Designing a minibinder for a Phycisphaerales acyl-CoA thioesterase

The target is an acyl-CoA thioesterase from Phycisphaerales, or possibly one domain of it: MNPTDFTERLVVRLPHTDAAGVVFYPKVFEIEQELFERWLELGGFSLRDMLDRKLAPTPIVRCEADYRLPVRAGDKLVAQLAGVEIGRSGYTLAWTFSLGAEAAISVRVKRVAIDPRAGESVDLPEAFRQWLLETQSRTGGLS

The starting binder, which is the first parent sequence: GEERFEDFLEEFYQFQGELFALFGSDKKYDAAEKEMLRLYAQIYMLILEANSKDISEEEREKVYDKIYERFDKLKKIFNEAKAAKASS

The two are predicted to dock like this:
């Protein structure tokens, strides 16, 4: 993943597609999870930090995808983080997946910091909020 | 083993969509919603643990068992909550 503009090239794999050979709706969020993990690492965070309680777990609480063009196994996509929405306890990453010059899929994933013992949202840790703000400044805000 | 865990993951990802449609996000939750969110967050943490580089195969199988137990409970509470909303 390019650390300046949060861009990654990827090739669509056959297990990501339905019977018509088009990217299956649940599978696009698996691709987003991989991009999310790489984005965390660019900020100096990791899923290990959540295991070690250094970072509150932020499970996915809402997923939206808009399919504009069919995407098939073997297609070369360029994934780019298009924007970030930042709340008190939650944040949304918006990704654009492009085929050549055209946006083929738009994905928005909201995550919320949760205390897994209480089942309640908690404030985003300050260091993580600063990474979100830096990301937002490089990509622009969601609108 | 791994085959059962892959089957779980497929079901779990489908379940996430239903769960989010039922109770939403970032709001004040009632007791049932808090319990579902607690179990969901615990399952999330256990999946991370199961996929960590530091885990032995024996430890991973124990983590899988913890996941399955919690997912069964989560599904039960979810189905009860869904049925209650459908009848009101």
């Amino acid at each position: 993943m390019n650390p300046t503009d949060f861009t990654e090239r990827l090739v669509v794999r056959l297990p990501h597609t339905d019977a018509a050979g088009v990217v299956f709706y649940p599978k696009v969020f698996e691709i987003e999870q991989e991009l999310f993990e790489r984005w965390l690492e660019l900020g100096g965070f990791s899923l290990r930090d959540m295991l070690d309680r250094k970072l509150a777990p932020t499970p996915i609480v809402r997923c939206e995808a808009d399919y504009r063009l069919p995407v098939r196994a073997g297609d070369k996509l360029v994934a780019q983080l298009a924007g970030v929405e930042i709340g008190r306890s939650g944040y949304t990453l918006a990704w654009t997946f492009s085929l050549g010059a055209e946006a083929a899929i738009s994905v928005r994933v909201k995550r919320v910091a949760i205390d897994p013992r209480a089942g309640e949202s908690v404030d985003l840790p300050e260091a993580f909020r600063q990474w979100l703000l830096e990301t937002q400044s490089r990509t622009g805000g969601l609108s | 083993g791994e085959e059962r865990f892959e089957d779980f993951l497929e079901e779990f990802y489908q379940f996430q969509g239903e769960l989010f449609a039922l109770f939403g996000s970032d709001k004040k939750y009632d007791a049932a919603e808090k319990e579902m969110l607690r179990l969901y967050a615990q399952i999330y943490m256990l999946i991370l643990e199961a996929n960590s580089k530091d885990i032995s195969e024996e430890e991973r199988e124990k983590v899988y068992d913890k996941i399955y137990e919690r997912f069964d409970k989560l599904k039960k509470i979810f189905n009860e909550a869904k049925a209650a909303k459908a009848s009101s």

All structures and outcomes here are computed rather than measured, with each effect found by comparing predicted interface scores.

1. What does A41->W + L48->Y do, given that binder A41 rests against target I114 and P116, and binder L48 against target L47? The pair is predicted to destabilize the complex, and the parent sequence stays. The variant has no reliable docked position. Two much larger side chains may crowd the interface, though either could be responsible.

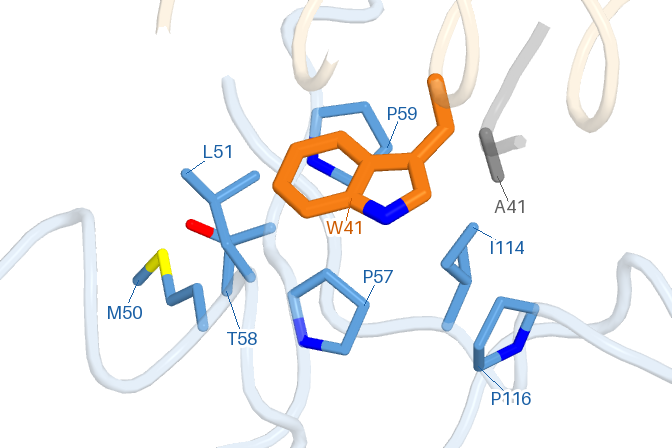
A41->W beside target P57, P59, I114 and P116, with the old side chain gray, the new one orange and target residues blue. Here and below, any dashes link polar atoms that lie close in one sampled model; the description keeps to bonds found in a majority of the models.

2. Binder E10 has no consistent target partner, so does E10->D matter? The result is level by the score, and the substitution is not kept. D10 only grazes target P26 and K27. Shortening a peripheral side chain while keeping its charge probably changes little.

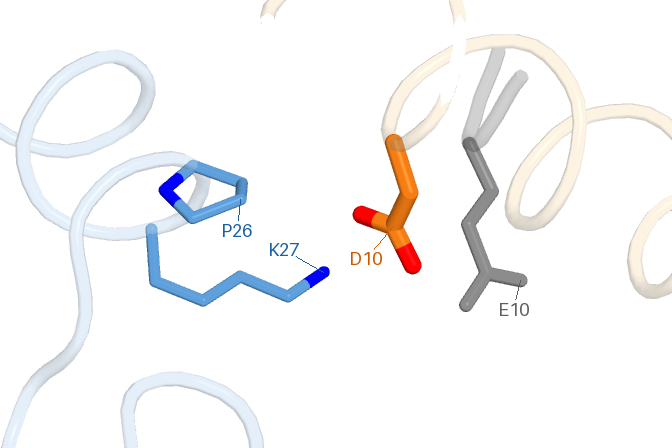
E10->D with target P26 and K27.

3. How does S25->Y + A41->I fare, when binder S25 just brushes target R62 and binder A41 meets target I114 and P116? It is inferior by the score and is set aside. No dependable binding arrangement emerges. Both variants that enlarge position 41 lose ground, which hints at limited room there, but each also carries another bulky substitution.

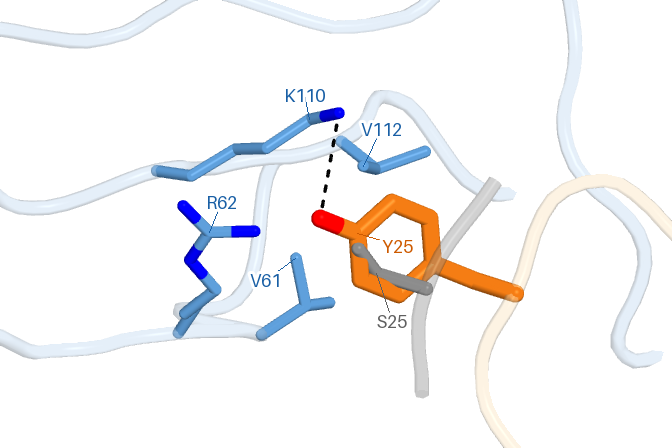
S25->Y with target V61, R62, K110 and V112.

4. Binder R38 lies along target R117, and binder M45 covers target L51 and P57. What follows from R38->L + M45->L? The prediction is a less stable complex, so the parent sequence stands. The binder's placement becomes uncertain. Losing arginine's long reach toward the target loop could matter, but this trial cannot separate the two substitutions.

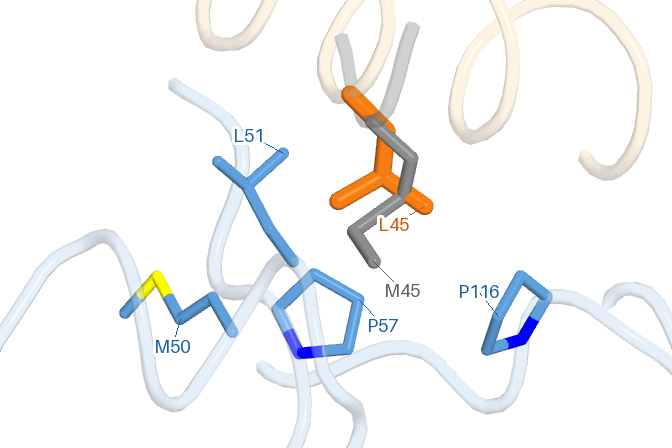
M45->L with target M50, L51, P57 and P116.

5. What about R38->W alone, at the binder position that contacts target R117? By the score it is inferior, and it is dropped. Again the binder cannot be placed with confidence. Since neither leucine nor tryptophan has helped, this spot may suit a flexible side chain with a polar tip, able to lie against the loop while reaching water.

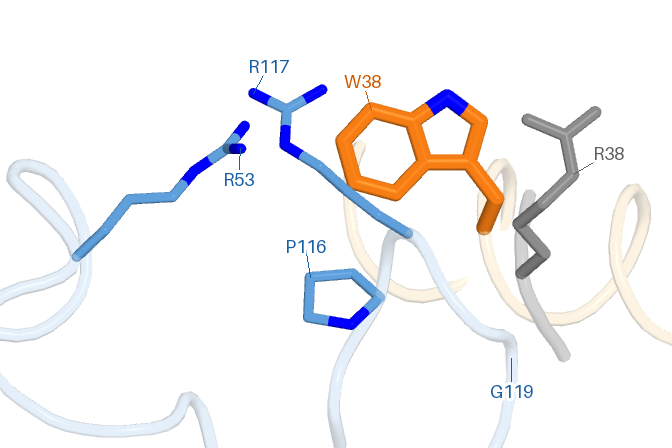
R38->W with target R53, P116, R117 and G119.

6. Binder F20 sits on target I60 and V61, while binder D54 forms a salt bridge with target R48. What is the effect of F20->L + D54->N? It is predicted to destabilize the complex and is not retained. The modelled docking is unreliable. Leucine gives up the broad aromatic face and asparagine gives up the charge, and either loss might explain the result.

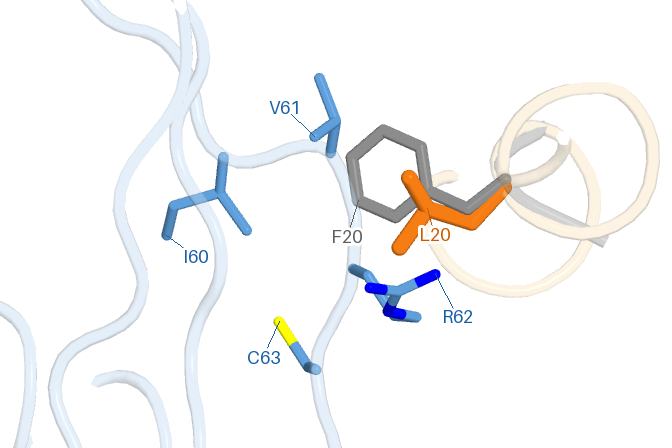
F20->L near target I60, V61, R62 and C63, with the variant laid onto the earlier design's pose.

7. What happens with Q16->I + Q42->N, where binder Q16 lacks a regular contact and binder Q42 hydrogen-bonds to the backbone of target P116? The variant is superior by the score and becomes the parent sequence. I16 now nestles against target I60 and V61, while N42 only skims P116. Binder L9 and E10 pick up target E30 and P26, respectively, although binder E6 nears the similarly charged E30 and binder A41 loses target I114. New hydrophobic contact at position 16 is a plausible cause, but it is not tested alone.

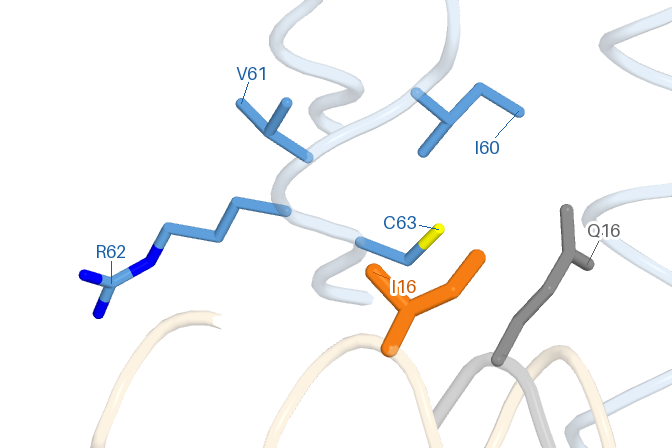
Q16->I with target I60, V61, R62 and C63.

8. With binder F20 against target V61 and binder Y44 across target P57, T58 and P59, how does F20->D + Y44->H turn out? It is predicted to destabilize the complex severely, and the parent sequence is unchanged. No trustworthy docked structure results. Aspartate brings charge to a nonpolar contact, and histidine offers the prolines a smaller, more polar ring, so both may contribute.

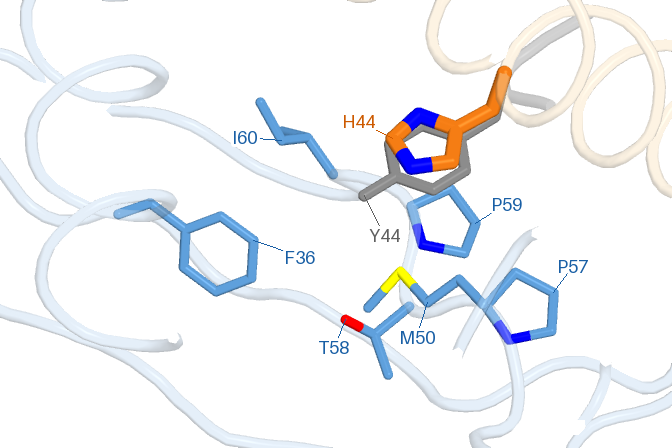
Y44->H with target F36, M50, P57, T58, P59 and I60.

9. Binder Y40 touches target P59 and I60 and hydrogen-bonds to the I60 backbone, while binder M45 contacts target M50, L51 and P57. What does Y40->F + M45->R bring? The variant is far inferior by the score and is discarded. Its position on the target is unresolved. Phenylalanine lacks the hydroxyl for that bond, and arginine puts charge into a hydrophobic patch. Either could be costly.

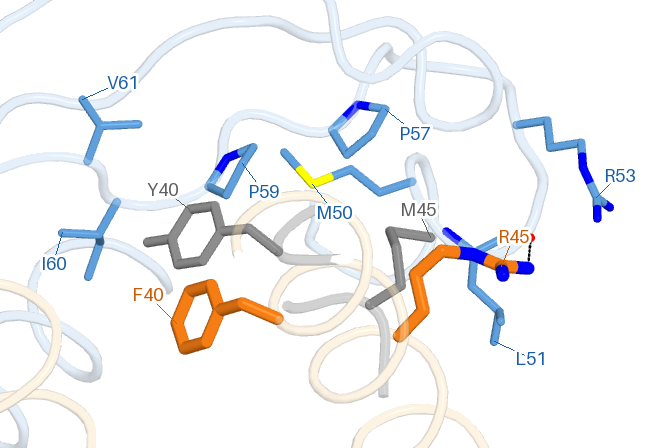
Y40->F and M45->R with target M50, L51, R53, P57, P59, I60 and V61.

10. What comes of E10->R + F20->S, now that binder E10 leans on target F24 and P26, and binder F20 on target V61? A less stable complex is predicted, and neither substitution is kept. R10 retains only F24, and S20 scarcely reaches V61. Binder L9 also loses target E30, and binder R38 loses target A118. Serine probably leaves a gap where the ring was, though the charge reversal may also count.

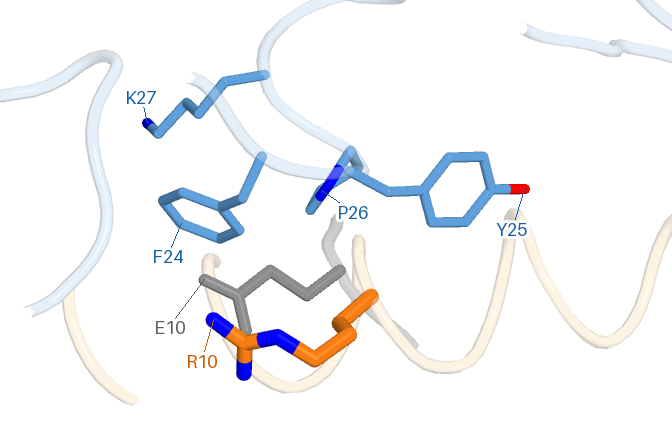
E10->R with target F24, Y25, P26 and K27.

11. Binder I16 contacts target I60 and V61. How does I16->M compare? Methionine is predicted to stabilize the complex and is carried forward. M16 keeps both partners and extends to target R62 and C63. Its longer, unbranched side chain seems to follow the target strand better. The gain comes even though binder L9 loses target E30 and binder R38 loses a hydrogen bond to the backbone of target A118.

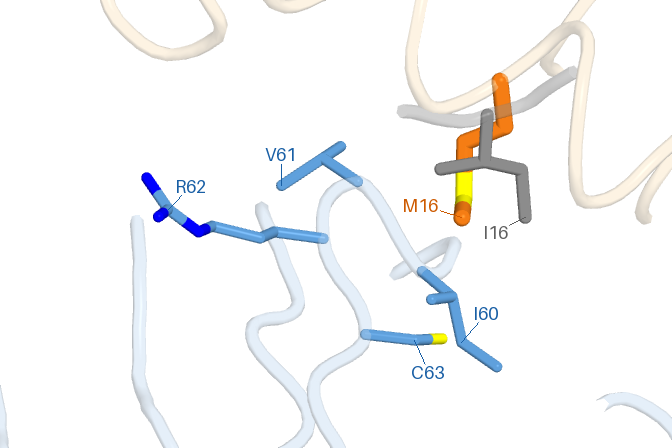
I16->M with target I60, V61, R62 and C63.

12. What does K28->P + L48->I do, when binder K28 is in a loop with no lasting target contact and binder L48 touches target L47? The pair is superior by the score and enters the parent sequence. P28 stays clear of the target, while I48 spans target L47, M50 and L51. Binder Y44 gains target P57 and binder E49 gains target L51, although binder E10 and M16 lose target P26 and C63, respectively. Isoleucine may fit this hydrophobic helix surface better, and proline may stiffen the binder loop, but their shares are unknown.

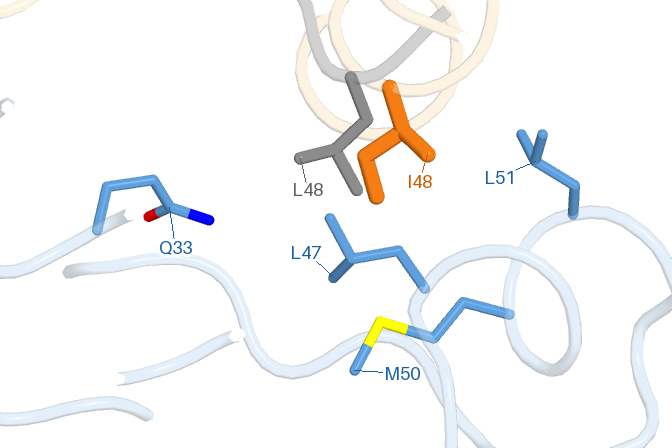
L48->I with target Q33, L47, M50 and L51.

13. Binder Y29 lightly touches target G119, E120 and S121, and binder M45 meets target L51, P57 and P116. Where does Y29->K + M45->L lead? The complex is predicted to be more stable, making this the new parent sequence. K29 has no persistent contact, while L45 keeps methionine's partners and adds target M50. Binder D26 gains a backbone hydrogen bond to target S121. Binder E6 loses both a salt bridge with target K27 and its unfavorable proximity to target E30. Leucine may fill the patch better, or removing tyrosine may let the loop settle. Leucine's acceptance here suggests that R38->L was the liability in trial 4, although the background differs.

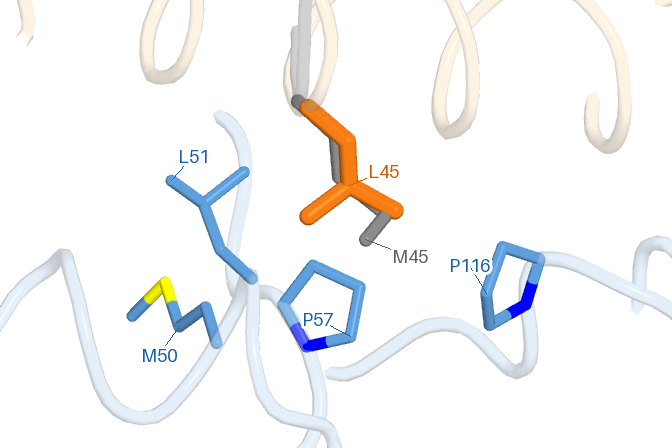
M45->L with target M50, L51, P57 and P116.

14. Binder Y40 rests on target P59 and hydrogen-bonds to the backbone of target I60, so what does Y40->I change? It is predicted to destabilize the complex greatly and is rejected. I40 still touches P59, but the hydrogen bond is gone. Binder S25 loses target V61, while binder D26 gains target V112. Both replacements tried at position 40 lack the hydroxyl, suggesting that nonpolar contact alone is insufficient there.

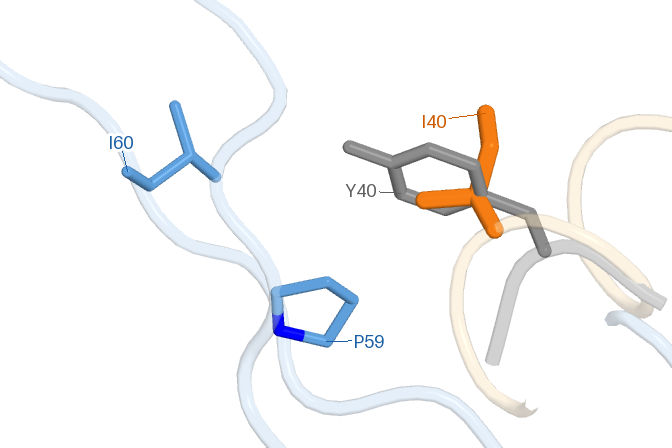
Y40->I with target P59 and I60.

15. How does F20->V fare on its own, given that binder F20 contacts target V61? The score rates it far inferior, so phenylalanine stays. V20 touches target V61 and R62, and binder K34 and Y40 gain target G119 and I60, respectively. These contacts do not explain the drop. The large ring may provide a closer fit or support the binder's own helices.

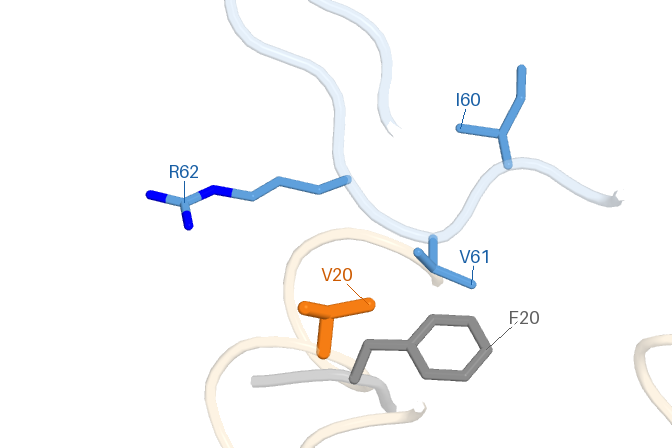
F20->V with target I60, V61 and R62.

16. What results from F20->L + L45->K, with binder F20 on target V61 and binder L45 among target M50, L51, P57 and P116? A large loss of stability is predicted, and the parent sequence is retained. The binder shifts on the target. L20 reaches target I60 and V61, but K45 keeps only L51 and approaches the positive charge of target R53. Binder D54 gains a salt bridge with target R48, while binder S25, D26 and L37 lose their links to target V61, S121 and G119, respectively. Lysine probably suits this patch poorly, though the missing F20 ring may contribute too.

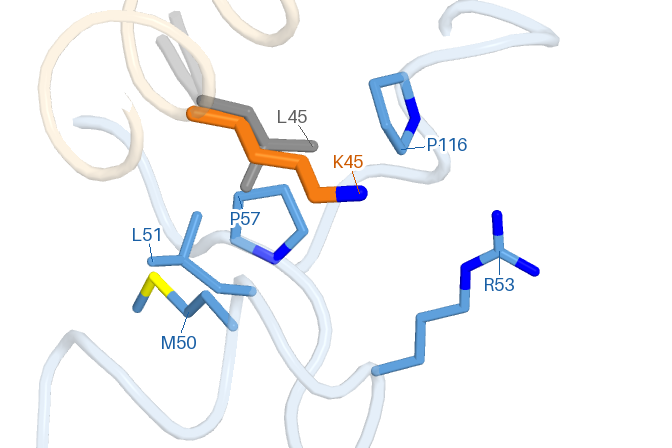
L45->K with target M50, L51, R53, P57 and P116.

17. Binder D26 hydrogen-bonds to target S89 and S121, and binder E49 touches target L51. What is the outcome of D26->R + E49->A? The variant is inferior by the score and is not adopted. R26 holds no consistent contact, whereas A49 still meets L51. The lost serine hydrogen bonds are the likelier cause, although the alanine is not tested separately.

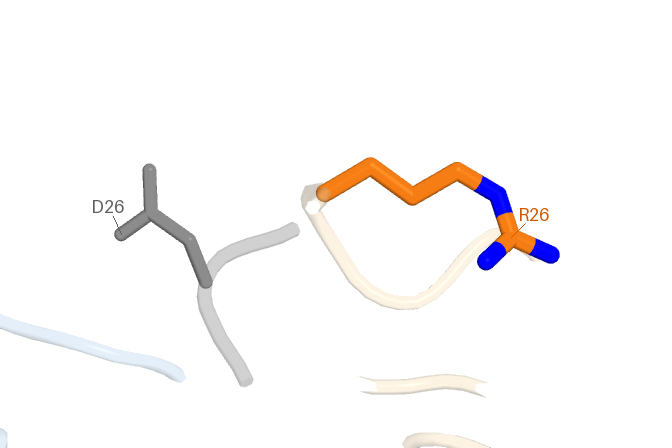
D26->R, with the old binder laid onto the new pose and no target residue near enough to be drawn.

The best design comes from trial 13 and carries Q16->M + K28->P + Y29->K + Q42->N + M45->L + L48->I. It is far superior to the start by the score, and its interface is predicted with confidence.

Its sequence: GEERFEDFLEEFYQFMGELFALFGSDKPKDAAEKEMLRLYANIYLLIIEANSKDISEEEREKVYDKIYERFDKLKKIFNEAKAAKASS

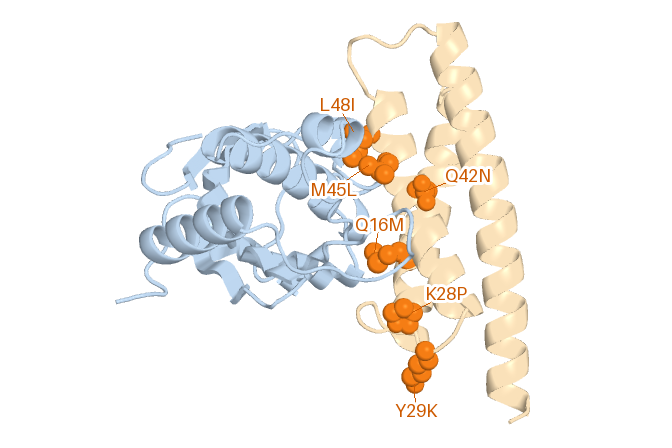
The whole final complex, with the target pale blue, the binder pale orange and side chains that differ from the start as orange spheres.

The predictions favor a binder that covers two hydrophobic areas of this target. At target I60 and V61, they favor a long, flexible nonpolar side chain at binder position 16 and phenylalanine at 20. Across target L47, M50, L51 and P57, the favored design uses the aromatic ring of binder Y44 and the aliphatic side chains of L45 and I48. Between these areas, binder Y40 supplies both a ring against target P59 and a hydrogen bond to the target I60 backbone.

Along the target loop from I114 to S121, the favored binder has L37 and a small A41 for close packing, and R38 beside target R117. Binder K34 forms a salt bridge with target E120, N42 hydrogen-bonds to the target P116 backbone, and D26 bonds to target S89 and S121.

On the binder, the predictions argue most directly against replacing F20 with a smaller residue, Y40 with one that cannot hydrogen-bond, or R38 with a bulky aromatic. Paired substitutions also caution against positive charge at 45, arginine at 26, histidine at 44 and added bulk at 41 or 48.